Designing a minibinder for a hemerythrin-like domain-containing protein

A loop proline, followed by a glycine-rich stretch of helix, marks the binding site on this hemerythrin-like domain-containing protein from Actinomycetota. An 89-residue minibinder faces the site with its third and fourth helices. Every structure and effect described here is a model's prediction, untested by experiment.

Target sequence: MPDIVEIIKEQHRQVEELLTRVEEEDADQAALMQEVARLLLPHSEAEESFVYPAIRDLAAEQGDEVKDGIAEHHQVEEMLQNLLRGDAGDPGYGGTVAAIAGELRHHVQEEEEELLPILAERLDDVQREEMGRRFLEATTGSLPGDQADGEDGDEHAATRKELYEKAKEQHVPGRSRMNKQELADAVGES

Starting binder sequence: MKDLLKMLDEMYELASKLEKNYDEKTEKKAKKKFDEFFEAAKDYGFEEINPDIFKSMKYLADLLDQKRIKMIKLYIKVFKRQIKKAEKQ

In silico complex, binder last:
């Protein structure tokens, strides 16, 4: 199971790829920026909800950097809101895209250099993996392994997502906290 | 560097004045200050530090032409944050 540091970095690469594509000639900038928002907003919310508080608790001297990160999230979110309500043809649209990209790239660099190492250094493997599981649930609604099982093309293996939907249909209590095996047991597919 | 932060403070004050009571004299002064800020950021070498933020600086006049004053103020806050970070490096 990937840990919280690996998951956050992976989602950063996904957002950065979208930002690179938005700069391409003939790009559908509005669609790409909607996708940026779709990935970024849950990511930022989860960081503020439990990742940043954990960093602050582990390293009190990083309190100002955590406040900075939160302020950067809010500025980007405000710019995104404005951008998504507007039209790609509006004067200043390209400037707002550039401002978002510059703020995000810098934010990502600082977070990976200054904040994420605290998690790597001061949490053990079990703690990082548990935080990672929580982060994936908060940002994607999936646990590690769901995509790999479905992407491998095993026609007989149900993914966690498929098992979760079955558990939802059967009204299985606590299904949102179950891993793939627990869901399979609950719906009778183990 | 202190000059960039002072320019941003002046730009913010001009934007706040335009938000309360728009007038063409203040608009012209703001546009001039935006151009001066852009050239000062260029002379500082900010394009190498954060090329995306530097690119966005060119759009302040476009935002003003559309009377998007609150967005100008948000840009200024972003620029101040990034310039302060550049000073610490």
């Amino acid at each position: 199971m990937p840990d919280i540091v690996e998951i956050i970095k992976e989602q950063h690469r996904q957002v950065e790829e979208l930002l690179t594509r938005v700069e391409e000639e003939d790009a559908d900038q509005a669609a790409l920026m909607q996708e940026v928002a779709r990935l970024l907003l849950p990511h930022s919310e989860a960081e503020e909800s439990f990742v940043y508080p954990a960093i602050r608790d582990l390293a009190a001297e990083q309190g100002d950097e955590v406040k900075d990160g939160i302020a950067e999230h809010h500025q980007v979110e405000e710019m995104l809101q404005n951008l998504l309500r507007g039209d790609a043809g509006d004067p200043g649209y390209g400037g707002t895209v550039a401002a978002i990209a510059g703020e995000l790239r810098h934010h990502v660099q600082e977070e990976e250099e200054e904040l994420l190492p605290i998690l790597a250094e001061r949490l053990d493997d079990v703690q990082r993996e548990e935080m990672g599981r929580r982060f994936l649930e908060a940002t994607t609604g999936s646990l590690p392994g769901d995509q790999a099982d479905g992407e491998d093309g095993d026609e007989h293996a149900a993914t966690r997502k498929e098992l979760y939907e079955k558990a939802k249909e059967q009204h299985v209590p606590g299904r949102s906290r179950m891993n793939k095996q627990e869901l399979a047991d609950a719906v009778g597919e183990s | 560097m202190k000059d960039l932060l002072k320019m941003l403070d002046e730009m913010y004050e001009l934007a706040s004045k335009l938000e309360k009571n728009y007038d063409e004299k203040t608009e012209k002064k703001a546009k001039k200050k935006f151009d001066e800020f852009f050239e000062a950021a260029k002379d500082y070498g900010f394009e190498e530090i954060n090329p995306d933020i530097f690119k966005s600086m060119k759009y302040l006049a476009d935002l003003l032409d559309q009377k998007r004053i609150k967005m100008i103020k948000l840009y200024i806050k972003v620029f101040k944050r990034q310039i302060k970070k550049a000073e610490k490096q």

1. Q: What follows from N to I at position 50, in a binder loop?
A: Predicted affinity is far lower. N50 hydrogen-bonds to the backbone of target G102, which an isoleucine side chain cannot do. That loss may matter, although the variant cannot be placed reliably on the target.

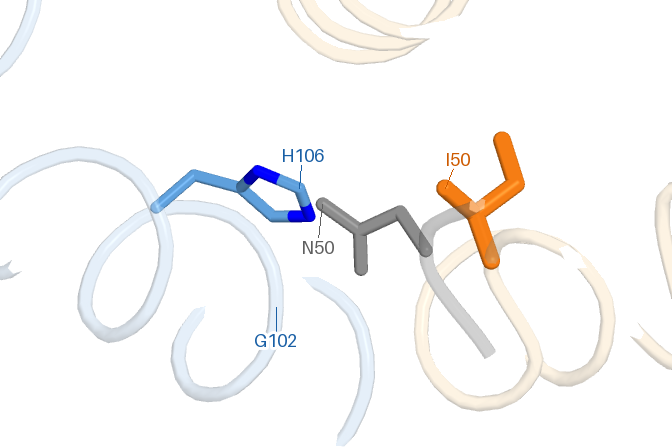
N to I at position 50, with the old side chain gray, the new one orange, and target G102 and H106 blue. Throughout, dashed lines are the polar contacts of just the one model drawn; some don't hold up in repeat predictions, and the text doesn't count them.

2. Q: How does helix 3 take I to H at position 53 with Q to V at position 66?
A: The pair gives much lower predicted affinity and no dependable pose. I53 originally rests against target A99 and G102, and Q66 against target P91. Polar histidine may suit the small nonpolar patch poorly, but either edit could be responsible.

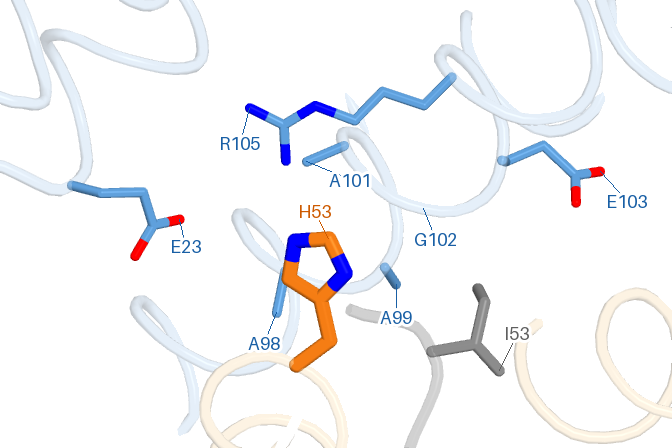
I to H at position 53, overlaid on the earlier pose near target A99 and G102.

3. Q: What about Q to E at position 66, in helix 3, with I to P at position 69, in helix 4?
A: Predicted affinity is higher, and this becomes the current lead. E66 keeps the contact with target P91 and adds a hydrogen bond to the target's G92 backbone, despite negatively charged target D90 nearby. Neither residue at position 69 touches the target steadily, though proline could influence the binder's shape, so the credit cannot be divided.

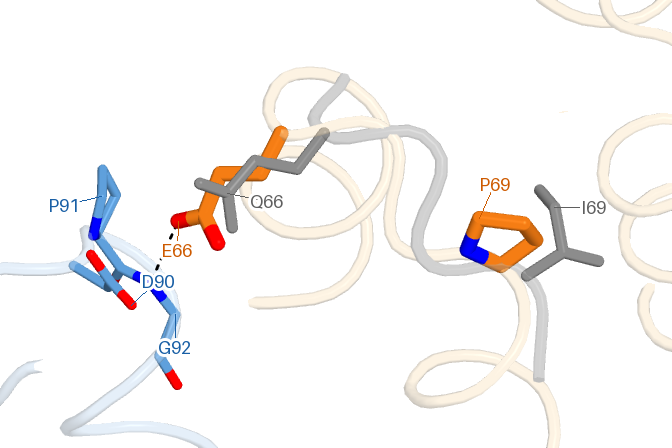
Q to E at position 66 and I to P at position 69, with target D90, P91 and G92.

4. Q: What does M to L at position 71, in helix 4, do?
A: It yields higher predicted affinity and joins the current lead. M71 lies against target N82 and T96, whereas L71 touches only N82, and binder R68 gains a hydrogen bond to that residue. The shorter, branched leucine may help the neighbouring loop settle.

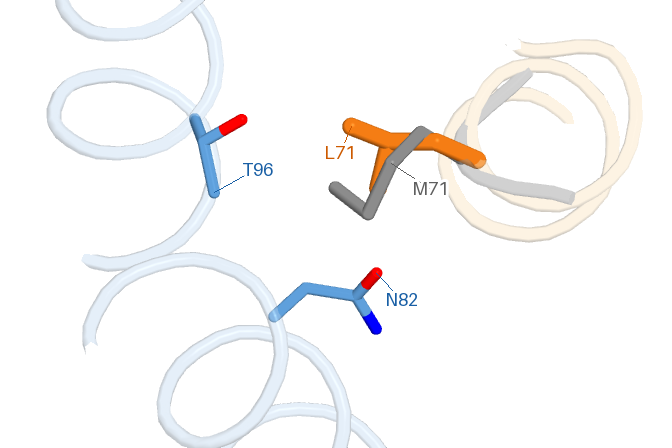
M to L at position 71, beside target N82 and T96.

5. Q: How do D to F at position 62 and L to Y at position 63 fare in helix 3?
A: Predicted affinity falls far lower. F62 extends the aspartate's contact with target P91 to G92. Where L63 only grazes target G92, Y63 hydrogen-bonds to both G92 and T96. Binder Y75 loses its hold on target G95, suggesting that the added rings crowd it.

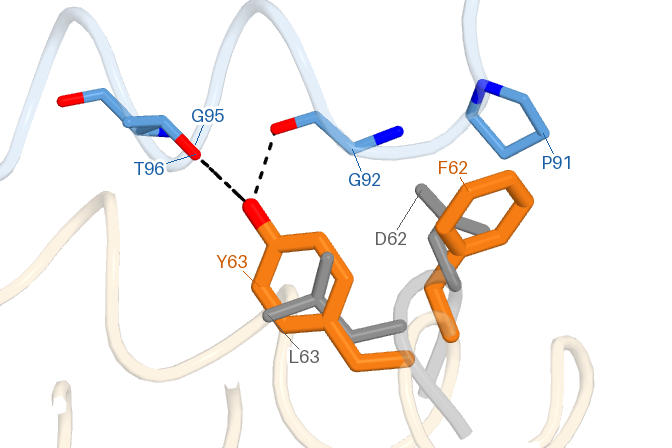
D to F at position 62 and L to Y at position 63, near target P91, G92 and T96.

6. Q: And L to Y at position 63 alone?
A: Predicted affinity is lower than for the current lead. Y63 makes the same new bonds, but binder Y75 loses its backbone bonds to target G95 and T96 and now meets target M79. The two tyrosines appear to compete for one patch.

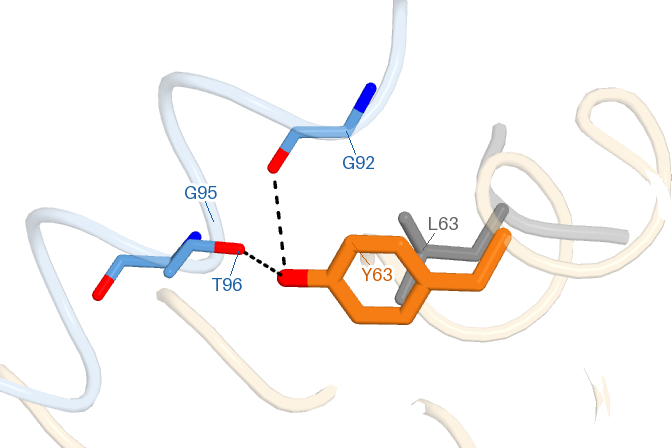
L to Y at position 63, with target G92, G95 and T96.

7. Q: What comes of D to F at position 62 with K to D at position 77, in helix 4?
A: The result is far lower predicted affinity. F62 touches target P91 as aspartate does, and D77 bonds through its backbone to target Q75, which lysine only brushes. These contacts do not explain the drop, though swapping positive charge for negative may be costly against this acidic site.

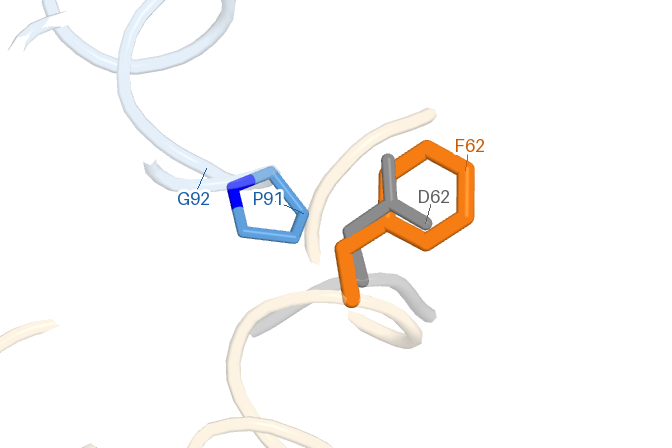
D to F at position 62, beside target P91 and G92.

8. Q: Suppose D to F at position 62 comes with R to N at position 68, in a loop?
A: Predicted affinity is again much lower. F62 retains target P91, but the shorter N68 gives up arginine's bond to target N82. Binder R81 also loses a salt bridge to target E103, and both losses may contribute.

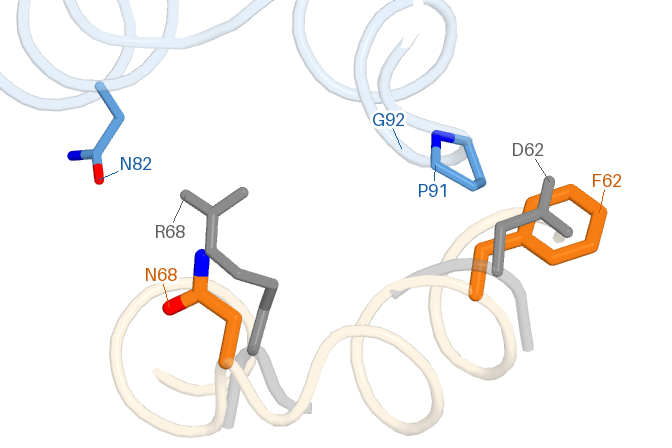
D to F at position 62 and R to N at position 68, with target N82, P91 and G92.

9. Q: How does L to Y at position 63 combine with K to D at position 77?
A: Together they give far lower predicted affinity. Y63 bonds to target G92 and T96, while position 77 still only skims target Q75. Binder R68 and R81 lose their links to target N82 and E103, respectively. The drop exceeds that of round 6, implicating D77.

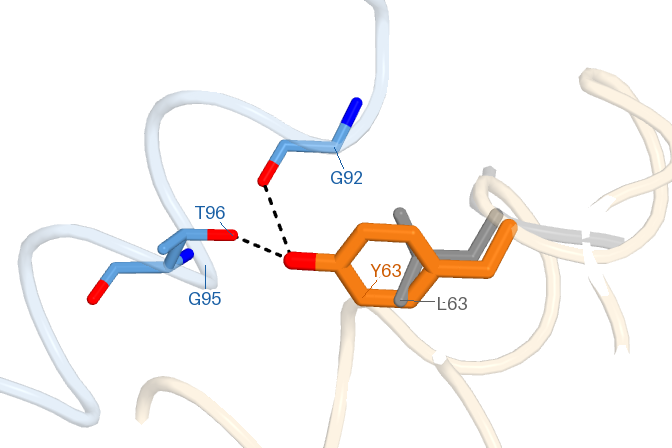
L to Y at position 63, near target G92, G95 and T96.

10. Q: In helix 4, what follows Y to H at position 75 with Q to N at position 82?
A: Predicted affinity comes out lower. H75 still bonds to target T96 but lacks tyrosine's backbone bonds to G95 and T96. Binder N82 scarcely reaches target E103, whereas glutamine bonds to it and rests on target H106. Both replacements may be too short.

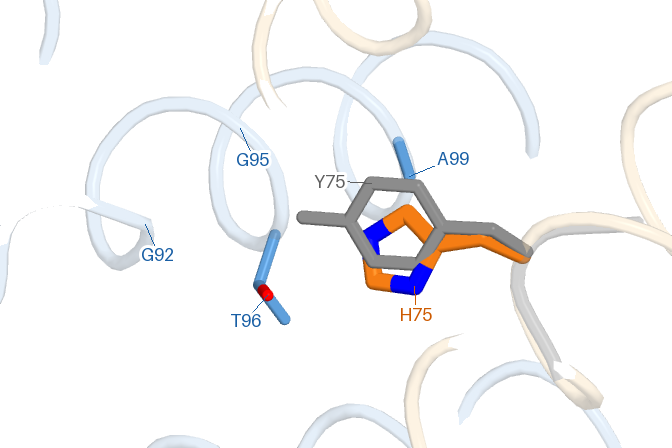
Y to H at position 75, with target G95 and T96.

11. Q: What happens with D to F at position 62 and E to Q at position 66?
A: This round has much lower predicted affinity. F62 adds contact with target G92, but Q66 lacks glutamate's bond to that backbone, and binder L71 leaves target N82. The extra packing apparently cannot compensate.

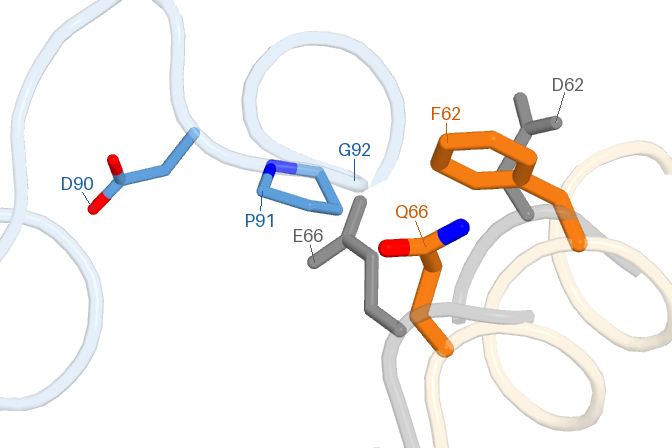
D to F at position 62 and E to Q at position 66, near target D90, P91 and G92.

12. Q: What does D to F at position 62 do by itself?
A: Predicted affinity is lower. The ring covers target G92 as well as P91, but binder L71 loses target N82, so its bulk may shift the binder. The steeper drops in rounds 7, 8 and 11 suggest that D77, N68 and Q66 each add a cost.

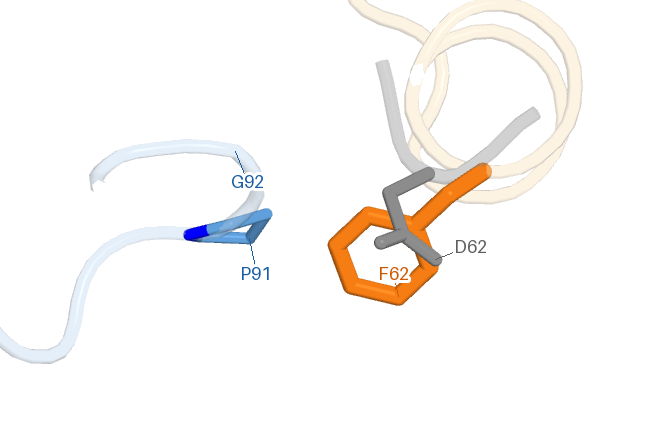
D to F at position 62, with target P91 and G92.

13. Q: How about S to Q at position 56, in helix 3, with Y to I at position 75?
A: Predicted affinity is far lower, and no reliable pose emerges. Small S56 fits against target G95, A98 and A99, where glutamine may lack room. Isoleucine also cannot make tyrosine's hydrogen bonds, and the two effects remain unseparated.

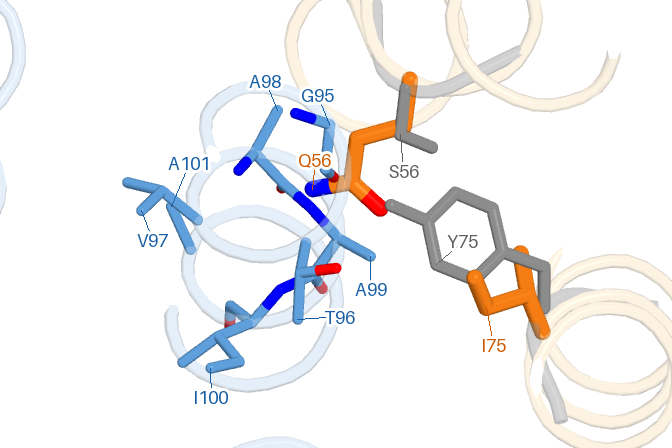
S to Q at position 56 and Y to I at position 75, overlaid on the earlier pose near target G95, T96, A98 and A99.

14. Q: What results from L to A at position 74, in helix 4, with Q to K at position 82?
A: Much lower predicted affinity results, with the binder's placement uncertain. In the current lead, L74 covers target E78 and M79, and Q82 meets target E103 and H106. Alanine probably sacrifices packing, while lysine may fit poorly despite its complementary charge.

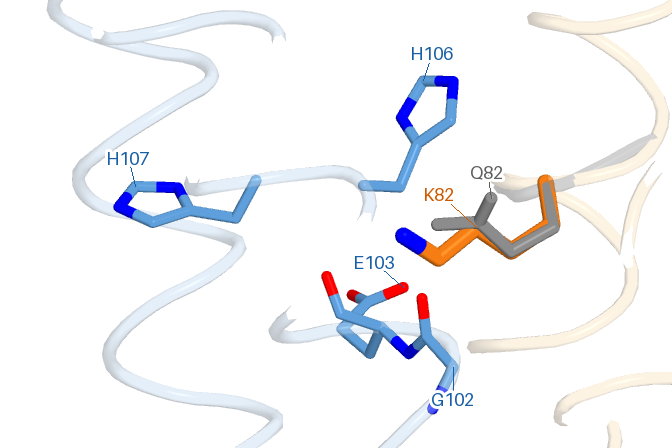
Q to K at position 82, overlaid on the earlier pose near target E103 and H106.

15. Q: How does the binder respond to E to Q at position 66 with L to F at position 71?
A: Its predicted affinity is lower. Q66 bonds to the backbone of target P91 instead of G92, and F71 adds contact with target M79. Meanwhile, binder D62 leaves P91 and binder Y75 leaves target G95, suggesting a less favorable seating.

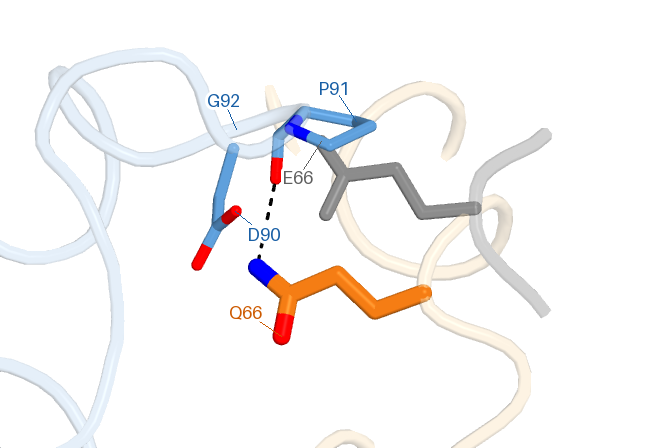
E to Q at position 66, beside target D90, P91 and G92.

16. Q: What comes of L to Y at position 63 with Y to L at position 75?
A: Predicted affinity is higher, and both edits enter the current lead. Y63 bonds to the backbones of target G92 and T96 and to the T96 side chain. L75 gives up tyrosine's bonds and only brushes target M79 and A99. Binder S56 gains a bond to the target's G95 backbone, though binder Q82 loses its bond to target E103. Set against round 6, this suggests that leucine makes room for the new tyrosine.

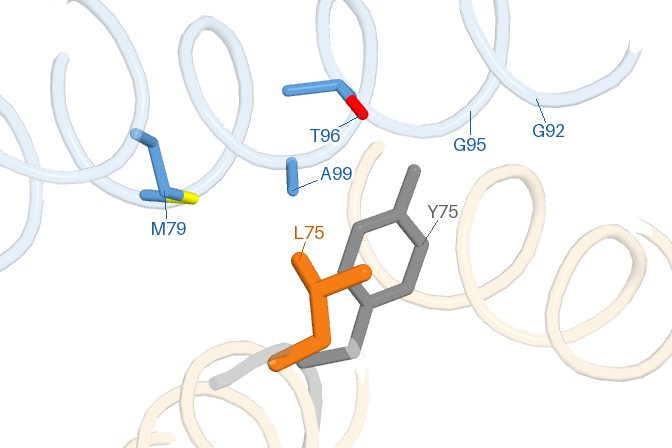
Y to L at position 75, with target M79, G95, T96 and A99.

17. Q: What about R to N at position 68 with K to D at position 77?
A: These edits leave predicted affinity lower. Arginine's bond to target N82 dwindles to a faint contact, and position 77 still hardly meets target Q75. Removing two positive charges may also weaken attraction to the acidic surface.

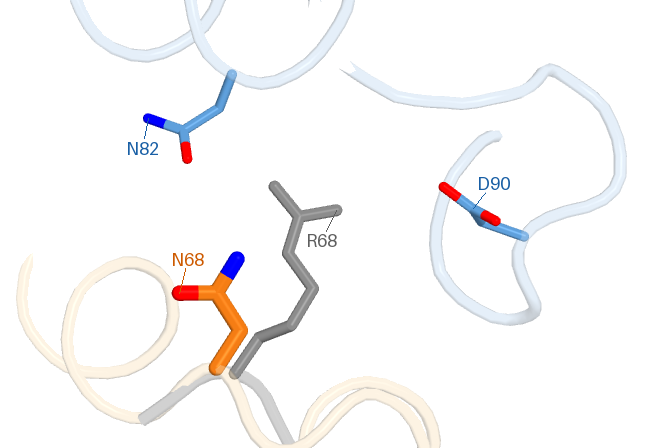
R to N at position 68, with target N82 and D90.

18. Q: What does E to F at position 66 do?
A: Predicted affinity is far lower. Glutamate engages target P91 and G92, but phenylalanine finds no lasting contact. Binder Y59, D62 and Y63 also lose contacts with that loop, which seems to outweigh new bonds from binder R68 and Q82.

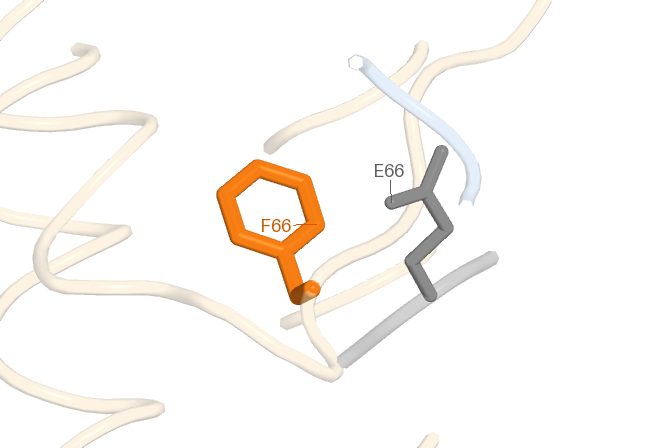
E to F at position 66, with the old binder laid onto the new pose.

The best design is that of round 16, with far higher predicted affinity than the start. It carries Y63, E66, P69, L71 and L75.

Final sequence: MKDLLKMLDEMYELASKLEKNYDEKTEKKAKKKFDEFFEAAKDYGFEEINPDIFKSMKYLADYLDEKRPKLIKLLIKVFKRQIKKAEKQ

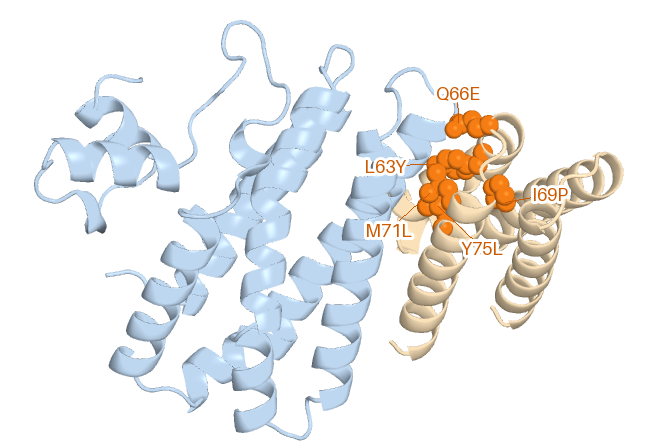
The final complex, with the target pale blue, the binder pale orange, and side chains that differ from the start as orange spheres.

Along the target's glycine-rich stretch, the predictions favor close packing and hydrogen bonds to exposed backbone. Binder helix 3 supplies nonpolar I53, small S56, aromatic Y59 and a tyrosine at 63, paired with leucine at 75 in helix 4. Binder D62 and E66 sit against target P91, and binder D52 pairs with target R105.

Elsewhere, the favored binder offers R68 and L71 to target N82, nonpolar L74 and V78 to target M79, and positive R81 and K85 to the acidic patch of target D68, E72, E103 and E110. The predictions argue against isoleucine at binder position 50, phenylalanine at 62 or 66, asparagine at 68, aspartate at 77, and tyrosines at both 63 and 75.